Designing a minibinder against a DUF2511 domain-containing protein

The starting design is a 64-residue minibinder that lays its fourth strand along its target, a DUF2511 domain-containing protein from Streptomycetaceae (possibly one domain of the full protein). Loops and the binder's second helix extend the contact. All structures here are predicted, and each effect on binding is a computed judgment of the modelled interface rather than a measurement.

Target sequence: MAGHYDTDPRTVFKQEFTTWPFTVSSGRIRCALGKAVTFSANGQEYALNGLAKGQGYPEIDPIWRDDPNLGNGLKVDISEVLNAALAMCP

Starting design: MNPYYRPSRDPRFRRLARRLGARVYVEIDVPGGFYFVEFADGSIQTWNSRRRALLLLQALLRRR

Computed backbone of the complex, before any changes:
Amino acid sequence: MAGHYDTDPRTVFKQEFTTWPFTVSSGRIRCALGKAVTFSANGQEYALNGLAKGQGYPEIDPIWRDDPNLGNGLKVDISEVLNAALAMCP
Amino acid sequence: MNPYYRPSRDPRFRRLARRLGARVYVEIDVPGGFYFVEFADGSIQTWNSRRRALLLLQALLRRR
């Protein structure tokens, strides 16, 4: 069976969150082995924490929304989605 | 609390975060680890680099 490292991925939608950080309106969150967590959209799986980045998952920058209230190229906070993904970890 | 992070040792964070009543943490033993800013009300913001976390603190201080 594919994905023995693949904890049951969860589809999430922008409407489920108070602070949605991505330019896409939905995706899948997943806890990989070692508590590396990811967000997938449009056929790409992105790192939500440094553990996932260290495993080679690309950073979220291409899909990460700018925050117009902060300015200066600052992005929308990812904490809410990150915590949802971490909650999936055993 | 995420058991995989520790207080940042960067002195610029100490000065900036203290003025905001905030604390800054970084992932333990992760090269290029993410940064977590915890505010006095308990809210947390997460950033993928030291530079972005510093820029956040500077931007918040300019708004005071």
């Amino acid at each position: 069976m594919a994905g023995h490292y693949d904890t049951d991925p969860r589809t999430v939608f922008k409407q489920e969150f108070t602070t949605w950080p991505f330019t896409v309106s939905s995706g899948r969150i997943r806890c990989a082995l070692g508590k590396a967590v990811t967000f997938s959209a449009n056929g790409q799986e992105y790192a939500l924490n440094g553990l996932a980045k260290g495993q080679g998952y690309p950073e979220i920058d291409p899909i990460w929304r700018d925050d117009p209230n902060l300015g200066n190229g600052l992005k929308v906070d990812i904490s809410e989605v990150l915590n949802a993904a971490l909650a999936m970890c055993p | 609390m995420n058991p995989y992070y520790r207080p940042s040792r960067d002195p610029r964070f100490r000065r900036l975060a203290r003025r905001l009543g905030a604390r800054v943490y970084v992932e333990i033993d992760v090269p290029g680890g993410f940064y977590f800013v915890e505010f006095a009300d308990g809210s947390i913001q997460t950033w993928n680099s030291r530079r972005r976390a510093l820029l956040l603190l500077q931007a918040l201080l300019r708004r005071r």

On that strand, binder Ile44 and Thr46 hydrogen-bond to the target's Asp77 to Ser79 stretch, Gln45 rests on target Asp77, and Trp47 lies against target Trp64 and Lys75. Binder Asn48 and Arg52 engage an acidic patch formed by target Glu59 and Asp61. Binder Glu27, Val30, Gly32 and Phe34 gather around target Gly50, while binder Leu55, Leu56 and Arg63 reach the target loop spanning Asn69 to Leu74. Each variant is made from the current lead, the best design so far, and compared with it.

1. For Q45W, the affinity prediction is a decline from the current lead, here the starting design. Binder Gln45 leans on target Asp77, and tryptophan keeps that contact while also reaching target Leu70. The contacts do not explain the decline, though a bulky ring may be a poor neighbor for a carboxylate.

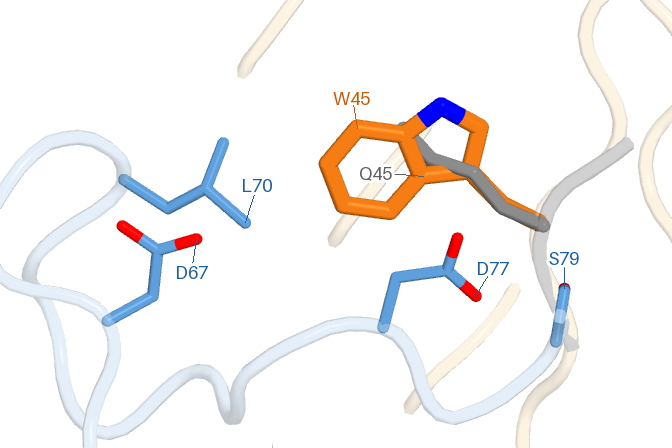
Close-up of Q45W near target Leu70 and Asp77, with the old side chain gray, the new one orange and target residues blue. Only one of the repeated predictions is pictured each time, with dashes for its possible hydrogen bonds; the text counts only contacts that most of the models share.

2. If W47R is made, the binder is predicted to bind much better. Like tryptophan, arginine lies against target Trp64, but it also forms a salt bridge with target Asp77 and trades packing on target Lys75 for a hydrogen bond to its backbone. Its long stem and charged tip probably suit a site that is both aromatic and acidic. Although binder Thr46 loses touch with target Leu82, this variant becomes the current lead.

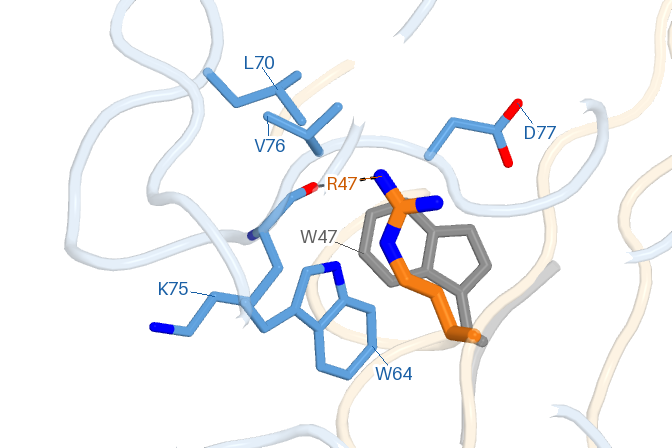
Close-up of W47R with target Trp64, Lys75 and Asp77.

3. When G32V, Q45H and R52V are introduced, predicted binding declines sharply. In the binder's loop, Val32 lacks glycine's backbone hydrogen bond to target Lys53, while His45 still rests on target Asp77. In the helix, Val52 gives up arginine's salt bridge to target Asp61 and its contact with target Trp64, and binder Asn48 also lets go of Asp61. Weakening the hold on the acidic patch may matter, but the mutations cannot be separated.

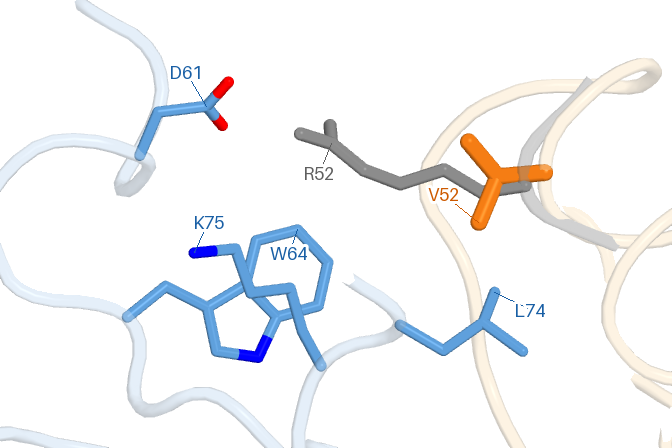
Close-up of R52V with target Asp61, Trp64 and Leu74.

4. In silico, the variant with E27Y, F34W and Q45R falls far below the current lead in affinity. The model cannot place it reliably on the target, so its contacts are unknown. In the lead, binder Glu27 hydrogen-bonds to the backbone of target Gly50, and binder Phe34 fits against target Leu48 to Gly50 and Ile78. Larger rings could crowd this corner, though Arg45 may also contribute.

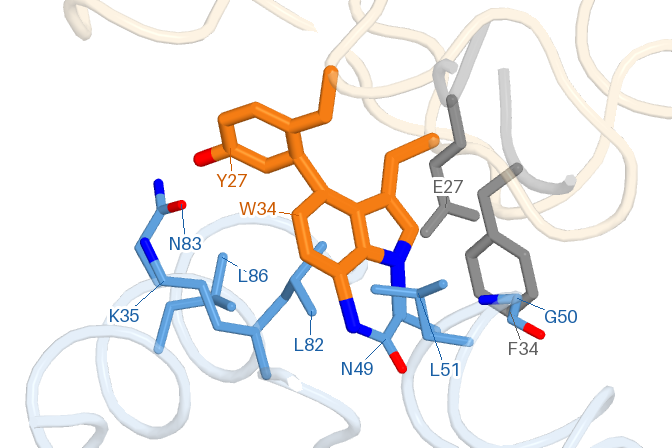
Close-up of F34W and E27Y near target Asn49, Gly50 and Leu82.

5. Expected affinity after T46D, R47Q and R52L stands far below that of the current lead, and no dependable bound arrangement emerges. The mutations remove the binder arginines that pair with target Asp77 and Asp61, and put a carboxylate where binder Thr46 meets the Asp77 stretch. A charge mismatch is a plausible explanation.

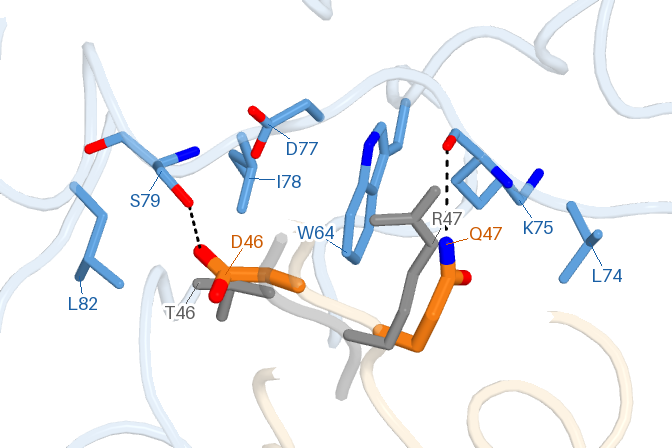
Close-up of T46D and R47Q with target Trp64, Asp77 and Ser79.

6. For Q45W, now made alongside Arg47, the prediction is a steep drop in affinity. Tryptophan again adds target Leu70 to glutamine's contact with target Asp77, and binder Thr46 regains target Leu82. However, binder Arg47 loses both its salt bridge to Asp77 and its packing on target Trp64. The ring seems to disturb a valuable neighbor, although that cannot explain its earlier decline beside Trp47.

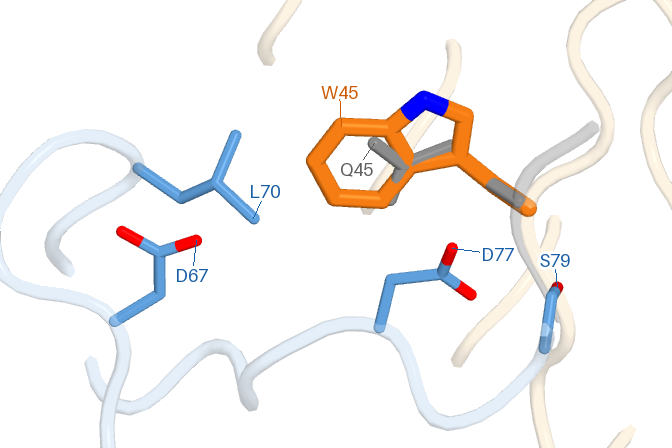
Close-up of Q45W with target Asp67, Leu70 and Asp77.

7. If G33T, F34E and T46Y are made, the binder is expected to bind much worse. The modelled complex is too uncertain to read. In the lead, binder Gly33 only grazes target Gly50, whereas Phe34 and Thr46 both press on target Ile78. A charge in place of the ring, or a large ring in place of threonine, could spoil that fit.

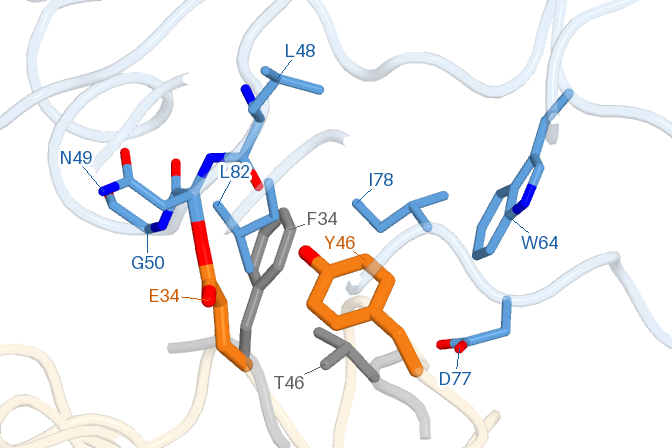
Close-up of F34E and T46Y with target Leu48, Gly50 and Ile78.

8. When E27Y, Q45R and T46S are introduced, computed binding falls steeply, with no trustworthy placement on the target. Serine keeps the hydroxyl with which binder Thr46 bonds to target Ser79, but lacks its methyl group. Since E27Y and Q45R also appear in variant 4, this result says little about serine itself.

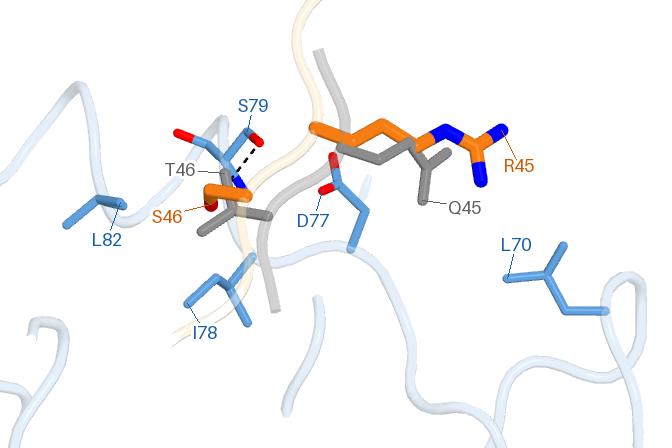
Close-up of T46S and Q45R with target Asp77, Ile78 and Ser79.

9. In silico, combining F34Q, Q45R and R52Q lowers affinity greatly. Binder Gln34 hydrogen-bonds to the backbone of target Leu48 but gives up the ring's packing on target Gly50 and Ile78. Binder Arg45 stays against target Asp77. Binder Gln52 exchanges the salt bridge to target Asp61 for hydrogen bonds to the backbone of target Gly73 and Lys75, and binder Asn48 releases target Glu59 and Asp61. The new bonds apparently do not repay these losses.

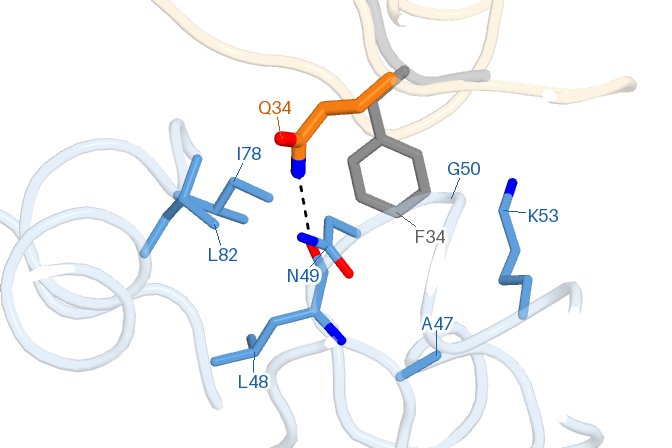
Close-up of F34Q with target Leu48, Gly50 and Ile78.

10. Predicted affinity after F34Y is about level with that of the current lead. Tyrosine covers the same target residues as phenylalanine: Leu48, Asn49, Gly50 and Ile78. Keeping the ring likely preserves the fit, and the added hydroxyl finds no partner here. The lead keeps Phe34.

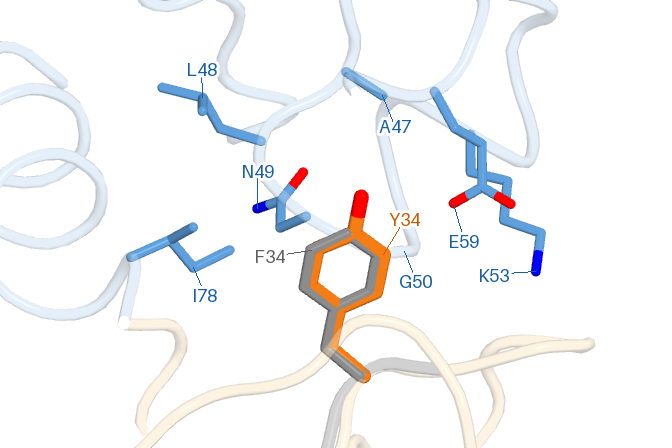
Close-up of F34Y with target Leu48, Asn49, Gly50 and Ile78.

11. For I44E, the affinity prediction is essentially unchanged. Binder Ile44 makes a backbone hydrogen bond to target Ser79, whereas glutamate packs on Ser79 and hydrogen-bonds to target Asn83. The exchange appears even, suggesting that this strand position tolerates a polar side chain. The mutation is not carried forward.

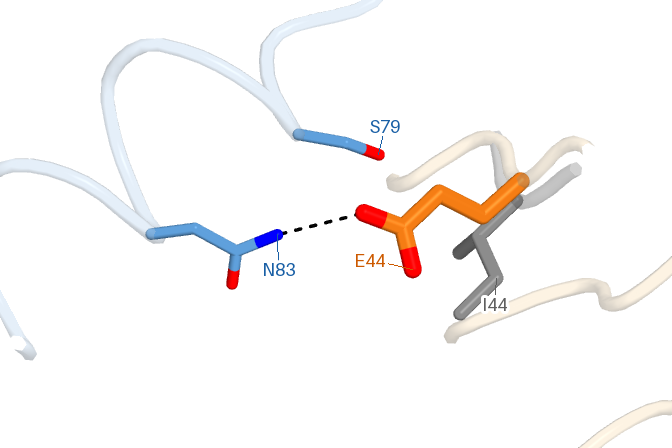
Close-up of I44E with target Ser79 and Asn83.

12. If E27R, F34N and T46H are made, the binder should bind far worse according to the model, which finds no convincing way to seat it. The mutations reverse the binder's charge beside target Gly50, remove the ring next to target Leu48, and enlarge the residue facing target Ile78 and Ser79. Any of these could be responsible.

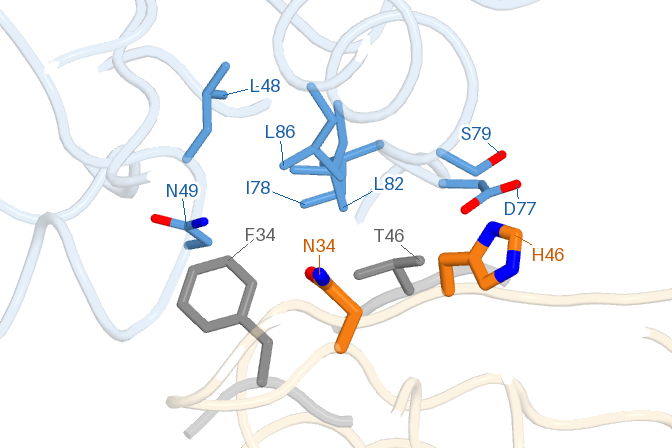
Close-up of T46H and F34N with target Leu48, Ile78 and Ser79.

13. When R47I is introduced, predicted binding drops sharply. Isoleucine makes no lasting contact with the target, so arginine's links to target Trp64, Lys75 and Asp77 all vanish. Binder Ile44 also loses its backbone bond to target Ser79. Taken with W47R, this suggests that hydrophobicity is not enough at binder position 47, where reach and a positive tip both seem useful.

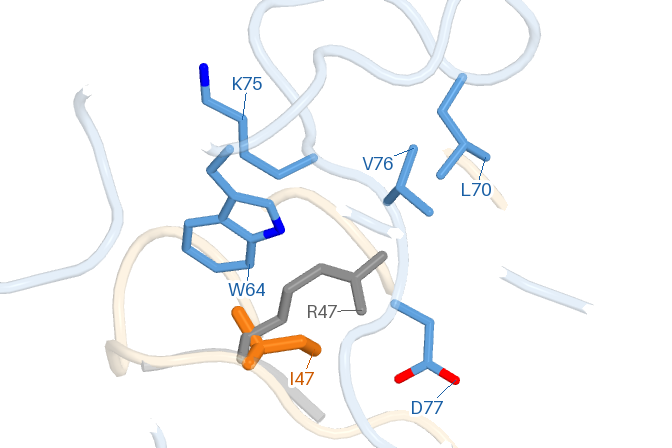
Close-up of R47I with target Trp64, Lys75 and Asp77.

14. In silico, the variant with V30L, T46K and L55I loses much of the lead's affinity, and its position on the target is unresolved. Binder Val30, on target Gly50 and Leu51, and binder Leu55, on target Leu74, receive conservative replacements. Long, charged lysine in place of Thr46 is the most drastic change and so the likeliest cause, though it is not tested alone.

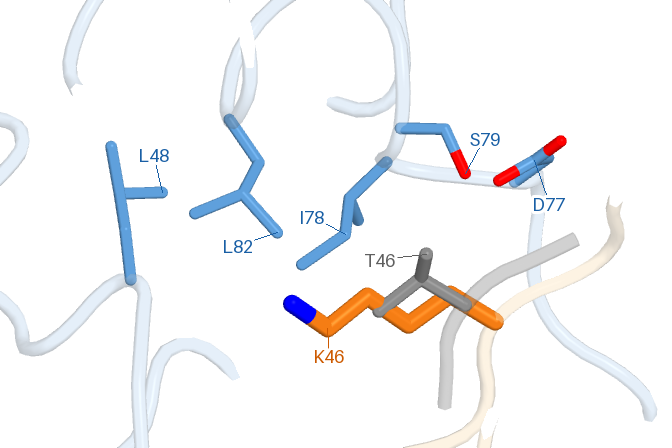
Close-up of T46K with target Asp77, Ile78 and Ser79.

15. Computed affinity after F34Y, R50E and A53M stands above that of the current lead. Binder Tyr34 keeps phenylalanine's packing, adds target Leu82, and now hydrogen-bonds to target Glu59 and the backbone of target Ala47. Binder helix positions 50 and 53 make no sustained target contact before or after. Elsewhere, binder Arg52 gains target Lys75, binder Phe36 leaves target Leu82, and binder Ile44 swaps its backbone bond to target Ser79 for packing. Because F34Y alone is neutral, the helix mutations may help indirectly, but the gain belongs to the set. All three pass into the new lead.

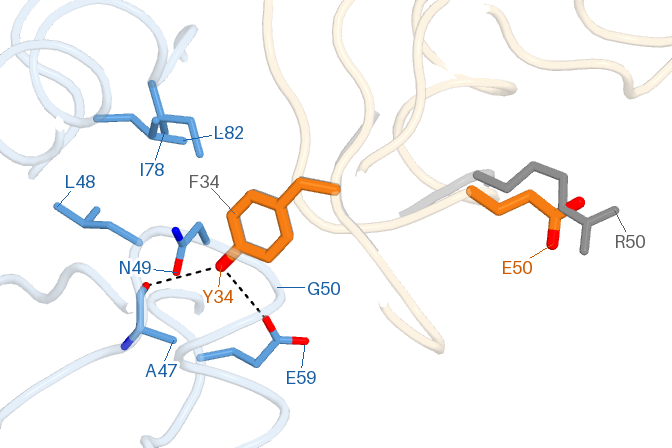
Close-up of F34Y and R50E with target Ala47, Glu59 and Leu82.

16. For Y34S, Q45L and N48W, the prediction is a large loss of affinity. Binder Ser34 merely brushes target Gly50, forfeiting tyrosine's packing and hydrogen bonds, while Leu45 still meets target Asp77. Binder Trp48 spreads across target Ala47 to Asn49, Lys53, Ile60 and Trp64 but lacks asparagine's bonds to target Glu59 and Asp61. Broader packing there does not seem to offset the combined losses.

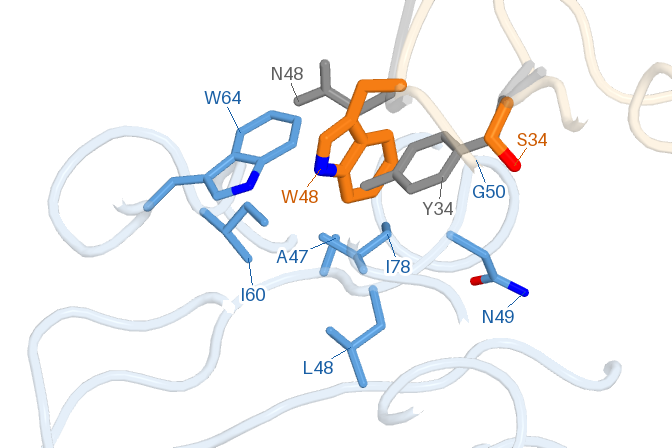
Close-up of N48W and Y34S with target Leu48, Gly50 and Trp64.

17. If T46V is made, the binder is predicted to bind much worse. Valine has nearly threonine's shape, with a methyl in place of the hydroxyl. It keeps the backbone bond to target Asp77 and the packing on target Ile78 and Ser79, and it contacts target Leu82 as binder Tyr34 loses that residue. However, both side-chain and backbone hydrogen bonds to Ser79 disappear. This single mutation points to the hydroxyl as an anchor for the strand.

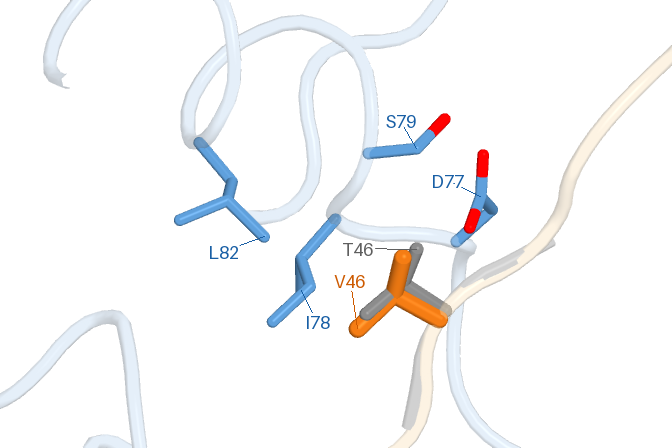
Close-up of T46V with target Asp77, Ile78, Ser79 and Leu82.

18. When E27Y, R47Q and L60K are introduced, expected binding declines steeply, and the model settles on no credible complex. Binder Leu60 has only a glancing contact with target Leu70 in the lead. Losing binder Arg47's salt bridge to target Asp77, or binder Glu27's bond to target Gly50, seems more likely to matter.

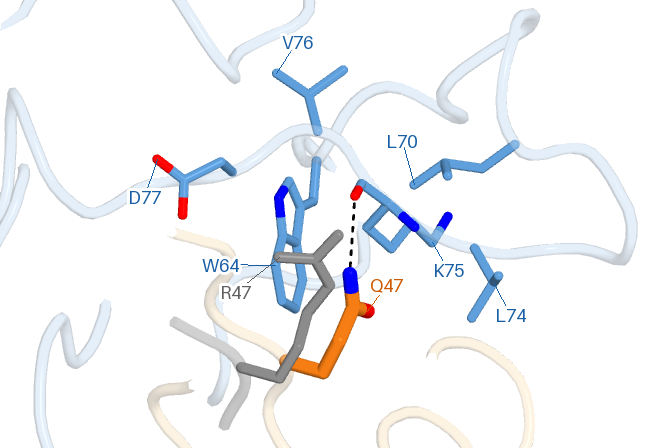
Close-up of R47Q with target Trp64, Lys75 and Asp77.

The best design overall is variant 15, which carries F34Y, W47R, R50E and A53M. Its interface is modelled with confidence, and its predicted binding is far better than that of the starting design.

Final design: MNPYYRPSRDPRFRRLARRLGARVYVEIDVPGGYYFVEFADGSIQTRNSERRMLLLLQALLRRR

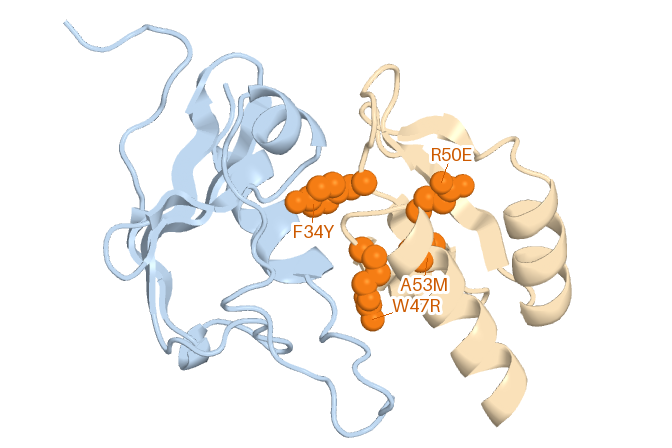
The whole final complex, with the target pale blue, the binder pale orange and the side chains that differ from the start as orange spheres.

For this target, the predictions favor a binder strand with well-matched polar side chains. The clearest preferences are threonine at binder position 46, hydrogen-bonded to target Ser79, and arginine at 47, lying on target Trp64 and paired with target Asp77. Binder position 34 appears to suit phenylalanine or tyrosine against target Leu48 to Gly50 and Ile78, with the best design pairing tyrosine with Glu50 and Met53 in the binder's helix. Binder Asn48 and Arg52 at the acidic patch, and Glu27, Val30 and Gly32 around target Gly50, look worth keeping, though they are changed only in combinations. Binder position 44 accepts isoleucine or glutamate. The predictions disfavor tryptophan at binder position 45, loss of the hydroxyl at 46 and a hydrophobic residue at 47. More tentatively, they discourage bulk or charge at 46 and removal of the ring at 34.